# Substitutions in a nanobody against an Asp23/Gls24 family protein

The starting design was a 126-residue nanobody (VHH), modelled against a helix and a neighbouring loop of an Asp23/Gls24 family envelope stress response protein from Mycoplasmatota. All structures and binding changes were computed, not measured in the laboratory.

Target sequence: MNEKKSFVLDLFIDAIKTSPGIKEIIGLEENYDKDKKEDKLNVEYINNAWDLSVSLIILKNANCKDILNSISSLLNYRFKQEKLKLGKINIYIEGISND

Starting design: EVQLLESGGGLVQAGDSLRLSCAASGRTFSIYAMGWFRQAPGKEREFVAAISLIVGVTYYADSVKGRFTISRDNAKNTVYLQMNSLKPEDTAIYYCAALSGGSGYELLRGGPPDYWGQGTQVTVSS

Numbering is sequential along each chain and follows no antibody scheme. The binder's CDR2 loop lay along the helix, where Ser52 and Tyr59 hydrogen-bonded to target Asp10, and binder Ile54, Val55 and Val57 covered the face from target Phe7 to Asp14. In CDR3, Tyr105 occupied a hydrophobic patch formed by target Leu9, Ile13, Leu28 and Leu41, while binder Leu108 and Arg109 rested on the target loop. This design was the first baseline.

Step 1. For this binder, Ile54Ala + Thr58Gly was predicted to help binding. The smaller Ala54 still met target Phe7, and Gly58 kept the hydrogen bond to target Lys17, which ran through the binder's backbone. Elsewhere, binder Tyr105 lost contact with target Ile13 and Gly27, as did binder Leu108 with target Glu30. These contacts did not explain the gain. The variant became the baseline.

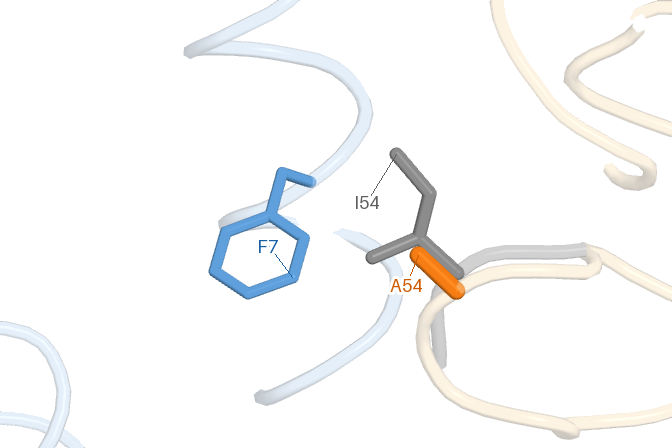
Ile54Ala beside target Phe7, with the old side chain in gray, the new one in orange and the target in blue. Throughout, dashed lines are the polar contacts of just the one model drawn; some don't hold up in repeat predictions, and the text doesn't count them.

Step 2. Ser103Thr + Tyr105Trp, within CDR3, strongly disfavored predicted binding. Thr103 pressed against target Ser6 and Asp10, which serine had only grazed. Trp105 stayed on the hydrophobic patch, adding target Ile13 and a hydrogen bond to the backbone of target Leu28. The extra bulk may have crowded the site despite these new contacts, although neither substitution was tested alone. The baseline was kept.

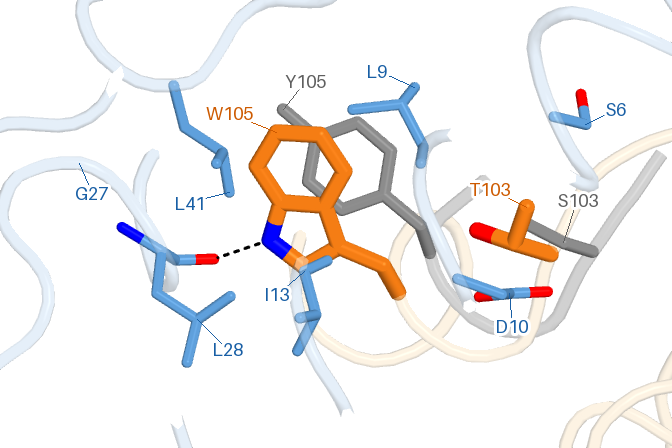
Ser103Thr + Tyr105Trp with target Ser6, Leu9, Asp10, Ile13, Leu28 and Leu41.

Step 3. Given Tyr32Thr + Tyr105Met, the model expected improved binding. In CDR1, Thr32 gave up the tyrosine's contact with target Glu3. Met105 retained target Leu9, Leu28 and Leu41 and also reached Ile13. Binder Leu108 gained contact with target Glu29, and binder Arg109 a hydrogen bond to the backbone of target Leu28. Flexible methionine may fit this aliphatic patch better than a rigid ring, though its effect was not isolated. Both substitutions were carried forward.

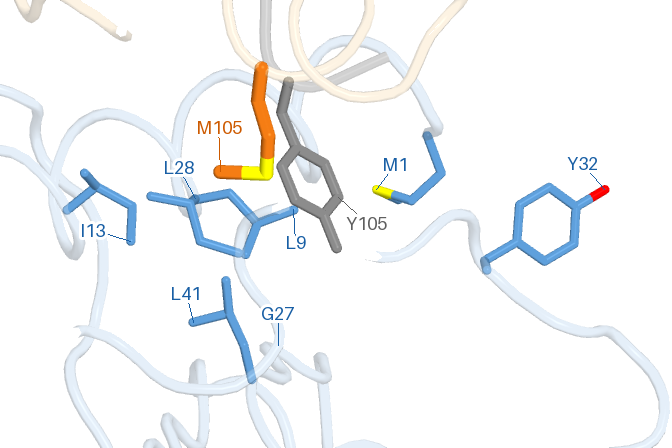
Tyr105Met among target Leu9, Ile13, Leu28 and Leu41.

Step 4. Introduced into the binder, Ile31Thr + Thr32Tyr + Val57Leu gave a severely compromised predicted affinity. Thr31 picked up target Glu3, while the binder's restored Tyr32 found no lasting partner. Leu57 added target Ile13 to valine's contacts with Asp10 and Asp14, but the hydrogen bonds to target Lys17 and Leu28 disappeared as others formed to Ser6 and Asp10. The longer leucine may have displaced the adjacent CDR2 backbone. The variant was dropped.

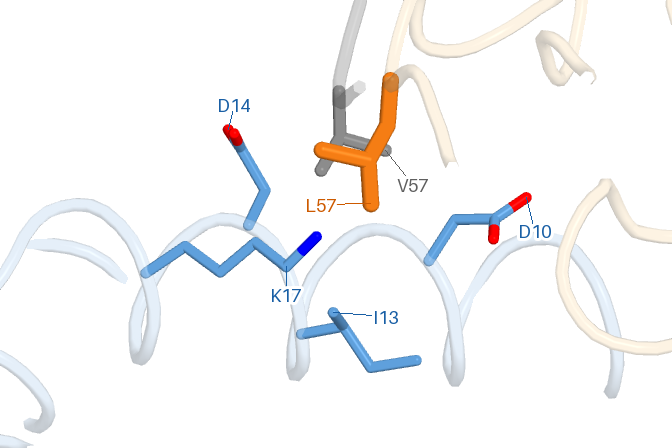
Val57Leu against target Asp10, Ile13, Asp14 and Lys17.

Step 5. With Ser52Asn + Leu108Met in place, modelled binding was far weaker than for the baseline. Asn52 kept the hydrogen bond to target Asp10 and also packed against that residue, while Met108 covered target Leu28 and Glu29 as leucine had. Binder Ser103 and Arg109 even gained hydrogen bonds, to target Asp10 and Tyr32 respectively, so the contacts did not account for the loss. Neither substitution was retained.

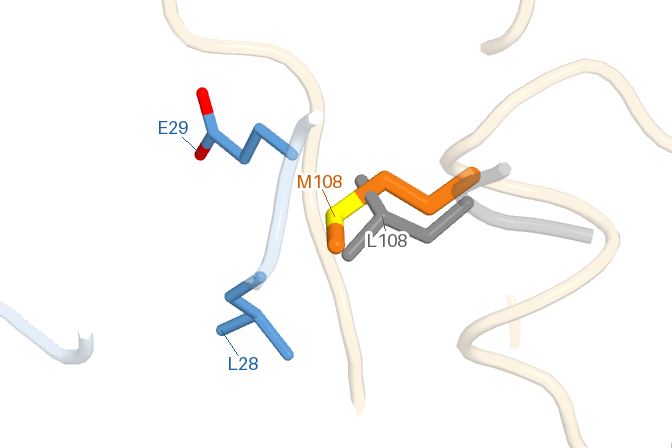
Leu108Met beside target Leu28 and Glu29.

Step 6. Ser52Tyr + Gly58Asp was predicted to hinder binding greatly, and the variant could not be placed reliably on the target. In the baseline, Ser52 bonded to target Asp10 and the Gly58 backbone to target Lys17. A tyrosine ring may have been too large for the space serine occupied, and aspartate added negative charge near an acidic helix face. The baseline stood.

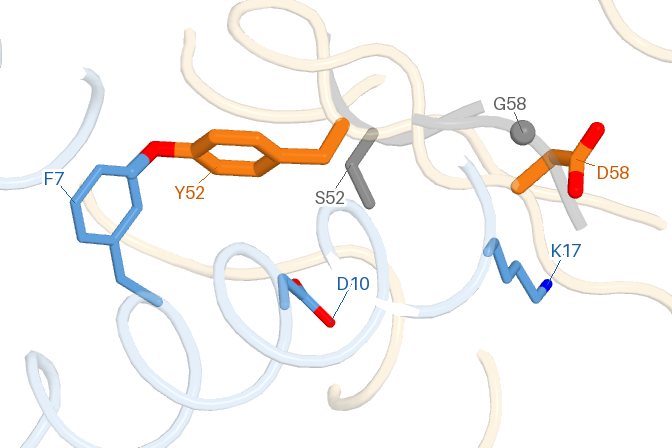
Ser52Tyr + Gly58Asp with target Phe7, Asp10 and Lys17.

Step 7. Ser52Asn + Val57Thr + Met105Phe, within the binding loops, strongly disfavored computed binding, and the binder shifted on the target. Asn52 still bonded to target Asp10, while Thr57 exchanged valine's packing for a hydrogen bond to that residue's backbone. Phe105 lost target Leu9, and the binder's contacts with target Glu29 and the Leu28 backbone lapsed. A ring may have suited the patch less well than methionine, but any of the three substitutions could have contributed. All were discarded.

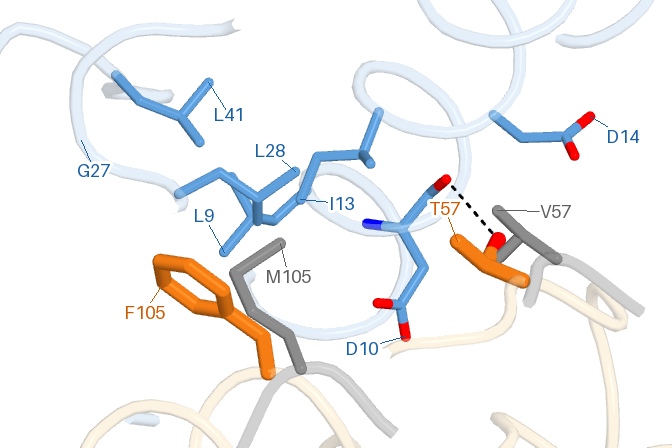
Val57Thr + Met105Phe with target Leu9, Asp10, Ile13, Asp14, Leu28 and Leu41.

Step 8. Given Gly102Ala + Ser103Arg, the model expected greatly diminished binding and produced no dependable complex. Both original residues had lightly touched target Ser6, and Ser103 also target Asp10. Arginine could in principle pair with that aspartate, but this stretch of CDR3 may lie too near the helix for larger side chains. The baseline was unchanged.

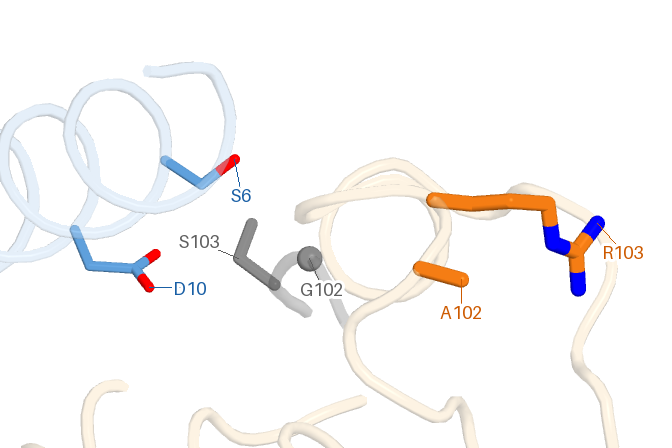
Gly102Ala + Ser103Arg laid onto the baseline pose, near target Ser6 and Asp10.

Step 9. Introduced into CDR3, Gly102Leu + Gly110Ala gave a much poorer predicted affinity and an uncertain binding position. Gly102 had only brushed target Ser6, and binder Gly110 had made no steady contact. Glycine permits backbone conformations that other residues resist, so one or both may have served mainly to shape the loop. Both glycines were kept.

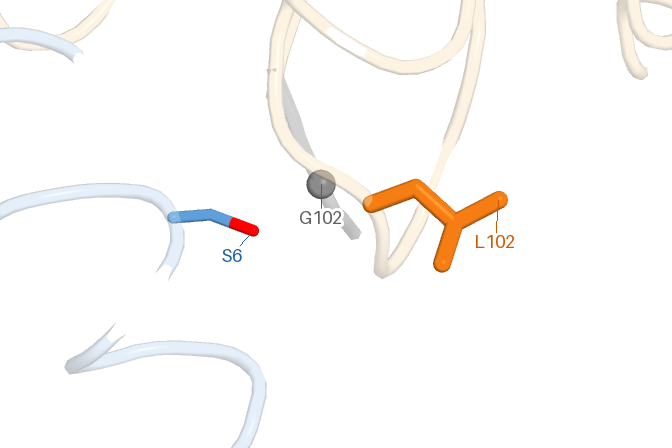
Gly102Leu overlaid on the baseline pose beside target Ser6.

Step 10. With Val57Leu + Tyr59Leu in place, predicted binding was far weaker than for the baseline, and no reliable arrangement emerged. Tyr59 had both hydrogen-bonded to target Asp10 and packed against target Ile13 and Leu28, a combination that leucine cannot supply. Val57, which had rested on target Asp10 and Asp14, was lengthened as in step 4, so either substitution may have been costly. The pair was rejected.

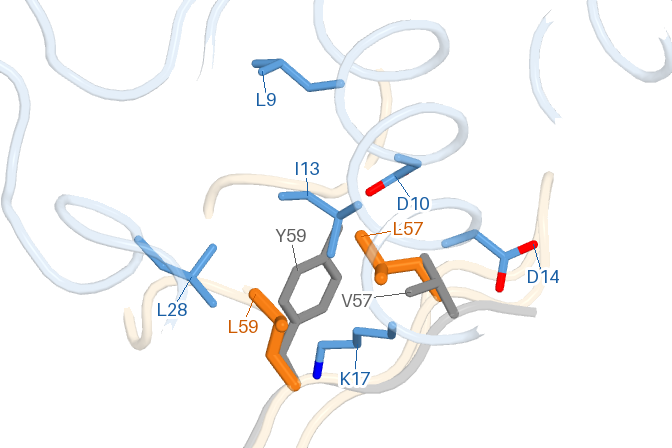
Val57Leu + Tyr59Leu laid onto the baseline pose, with target Asp10, Ile13, Asp14 and Leu28.

Step 11. For this binder, Gly58Ile + Ser103Gly was predicted to hinder binding severely, leaving the new contacts undetermined. Isoleucine put a bulky nonpolar group where the backbone had bonded to target Lys17, and glycine removed a hydroxyl lying near target Ser6 and Asp10. Their effects could not be separated, and neither was adopted.

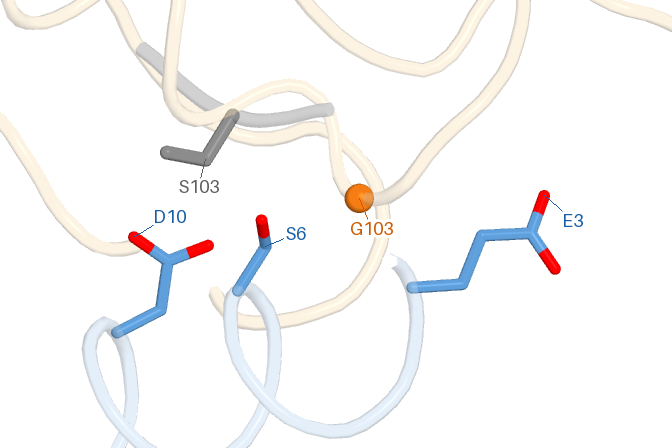
Ser103Gly superimposed on the baseline pose, with target Glu3, Ser6 and Asp10.

Step 12. Tyr59Arg + Leu108Val, within the binding region, strongly disfavored modelled binding, and the binder had no well-defined position. Although opposite in charge to target Asp10, arginine probably could not replace the ring lying on target Ile13 and Leu28. Valine also shortened the side chain that had reached target Leu28 and Glu29. The baseline was retained.

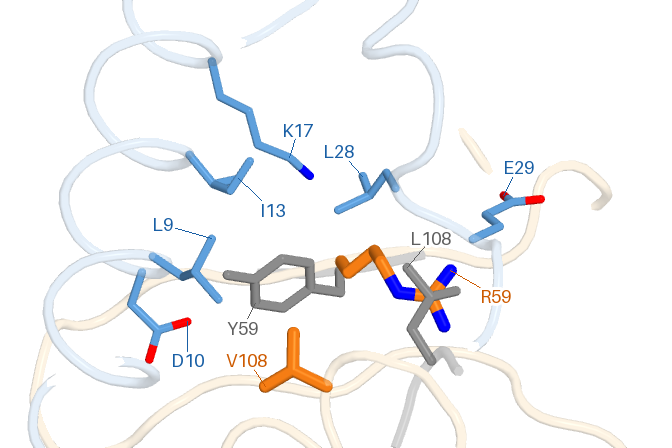
Tyr59Arg + Leu108Val laid onto the baseline pose, with target Asp10, Ile13, Leu28 and Glu29.

Step 13. Given Ser52Glu + Val57Asn + Tyr59Leu, the model expected sharply diminished binding and could not settle on a complex. All three original residues had contacted target Asp10. The substitutions removed the serine and tyrosine hydroxyls bonded to it, made a nonpolar contact polar, and introduced a carboxylate likely to repel it. The variant was set aside.

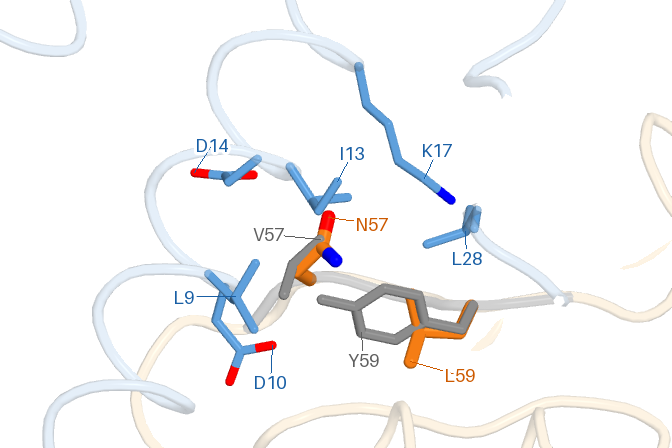
Val57Asn + Tyr59Leu overlaid on the baseline pose, with target Asp10, Ile13, Asp14 and Leu28.

Step 14. Introduced into the binder, Gly58Leu + Leu108Val gave a compromised predicted affinity, though less severely than in step 13. Leu58 only skimmed target Lys17 and lost the backbone hydrogen bond, while Val108 met target Glu30 in place of Leu28 and Glu29. Binder Arg109 also lost its bond to target Leu28. New contacts from binder Tyr59, Ser103 and Arg109 apparently did not compensate, and the baseline remained.

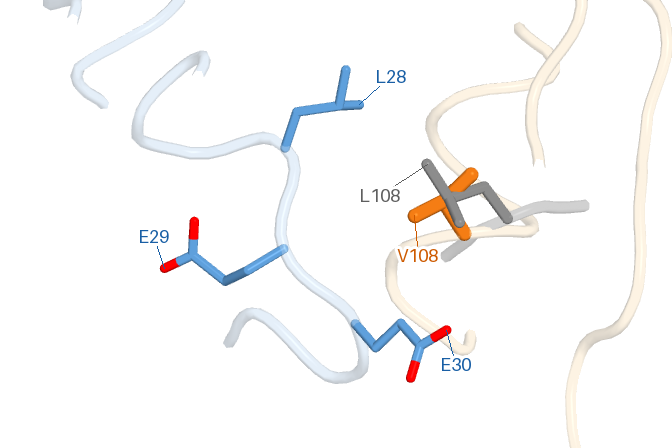
Leu108Val alongside target Leu28, Glu29 and Glu30.

Step 15. With Ala54Tyr + Tyr59Gln in place, computed binding was far weaker than for the baseline, and the complex was too uncertain to interpret. Tyrosine added considerable bulk where alanine had met target Phe7. Glutamine can donate a hydrogen bond, but may have been a poor replacement for the flat ring against target Ile13 and Leu28. Neither was carried forward.

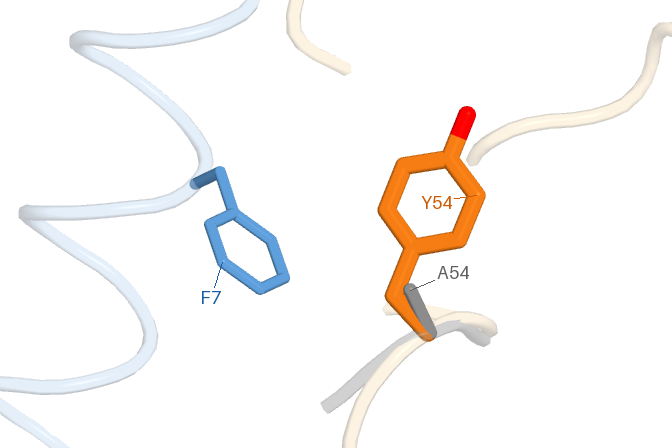
Ala54Tyr laid onto the baseline pose next to target Phe7.

Step 16. Ser52Asn + Tyr59His + Glu106Met was predicted to hinder binding greatly, with no trustworthy placement of the binder. Glu106 had made only marginal contact with target Ser6, whereas binder Ser52 and Tyr59 had both bonded to target Asp10. A longer donor at one position and a shorter one at the other may have spoiled that geometry. The baseline was kept.

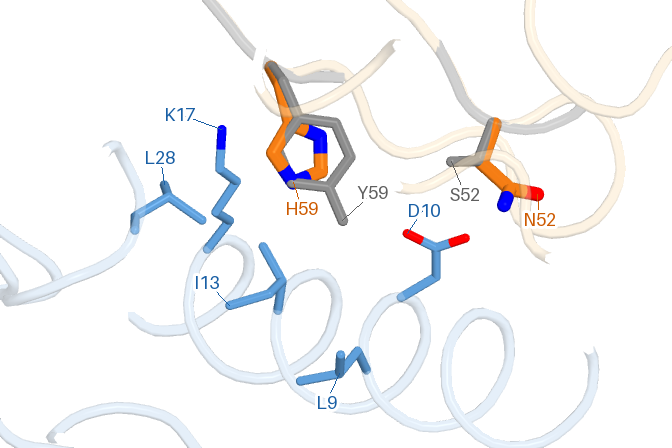
Ser52Asn + Tyr59His superimposed on the baseline pose, with target Asp10, Ile13 and Leu28.

Step 17. Val57Thr + Arg109Leu, within the binding loops, strongly disfavored predicted binding and left the pose unresolved. Arg109 had hydrogen-bonded to the backbone of target Gly27 and Leu28 and lain against Glu29 and Glu30. Leucine offered this acidic loop neither positive charge nor side-chain donors, a plausible cause of the loss, although threonine also altered the contact with target Asp10 and Asp14. Both were dropped.

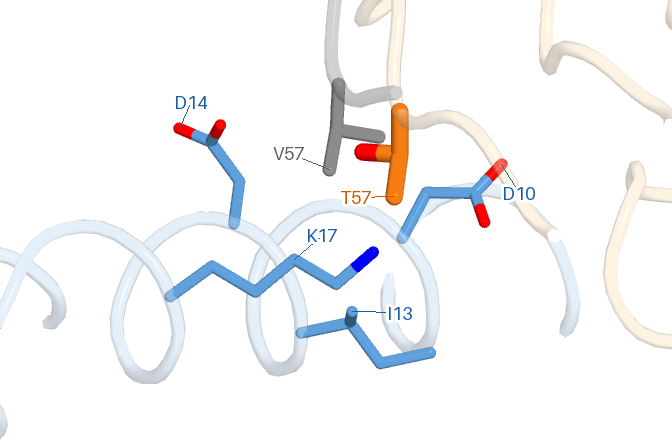
Val57Thr with target Asp10, Ile13, Asp14 and Lys17.

Step 18. Given Ser52Ala + Gly58Thr + Glu106Asp, the model expected improved binding. Ala52 replaced serine's hydrogen bond to target Asp10 with packing, and binder Ser103 now bonded to that aspartate, suggesting that small size mattered more at position 52 than the hydroxyl. The restored Thr58 kept the backbone bond to target Lys17, and the shorter Asp106 withdrew from target Ser6. Binder Asp62 gained a backbone hydrogen bond to target Glu30, which replaced Glu29 as its like-charged neighbour, while binder Arg109 lost its bond to target Leu28. No single substitution could be credited, and all three were adopted.

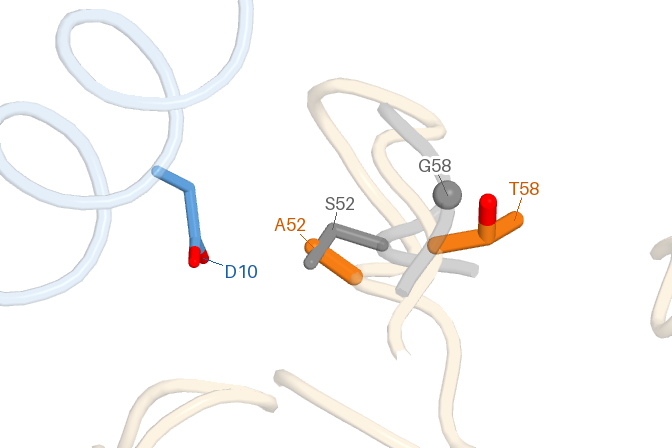
Ser52Ala + Gly58Thr with target Asp10.

The step 18 design was the best overall, with a confidently modelled interface and far better predicted binding than the start. Its net substitutions were Tyr32Thr + Ser52Ala + Ile54Ala + Tyr105Met + Glu106Asp.

Final design: EVQLLESGGGLVQAGDSLRLSCAASGRTFSITAMGWFRQAPGKEREFVAAIALAVGVTYYADSVKGRFTISRDNAKNTVYLQMNSLKPEDTAIYYCAALSGGSGMDLLRGGPPDYWGQGTQVTVSS

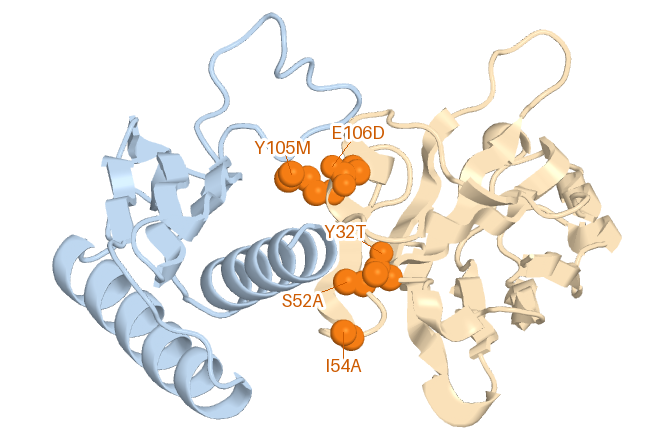
The final complex, with the target in pale blue, the binder in pale orange and side chains that differ from the start as orange spheres.

The predictions favored a binder that surrounded target Asp10 with compact residues and hydroxyl donors: alanine or serine at binder position 52, serine at 103, and tyrosine at 59, whose ring also covered target Ile13 and Leu28. Along the helix they favored the binder's small nonpolar Ala54, Val55 and Val57, with glycine or threonine at 58 presenting its backbone to target Lys17. The aliphatic patch appeared best served by a flexible hydrophobic residue, binder Met105. At the target loop, the favored design used Leu108 for packing and a backbone bond to target Asn31, and Arg109 for a bond to the target Gly27 backbone and a salt bridge to target Asp39.

Because substitutions were always combined, preferences at single positions remain inferences. Within that limit, the predictions favored avoiding larger or acidic residues at binder position 52, aromatic rings at 105, bulky residues at 58, enlargement of 102 and 103, and replacement of Val57, Tyr59, Leu108 or Arg109.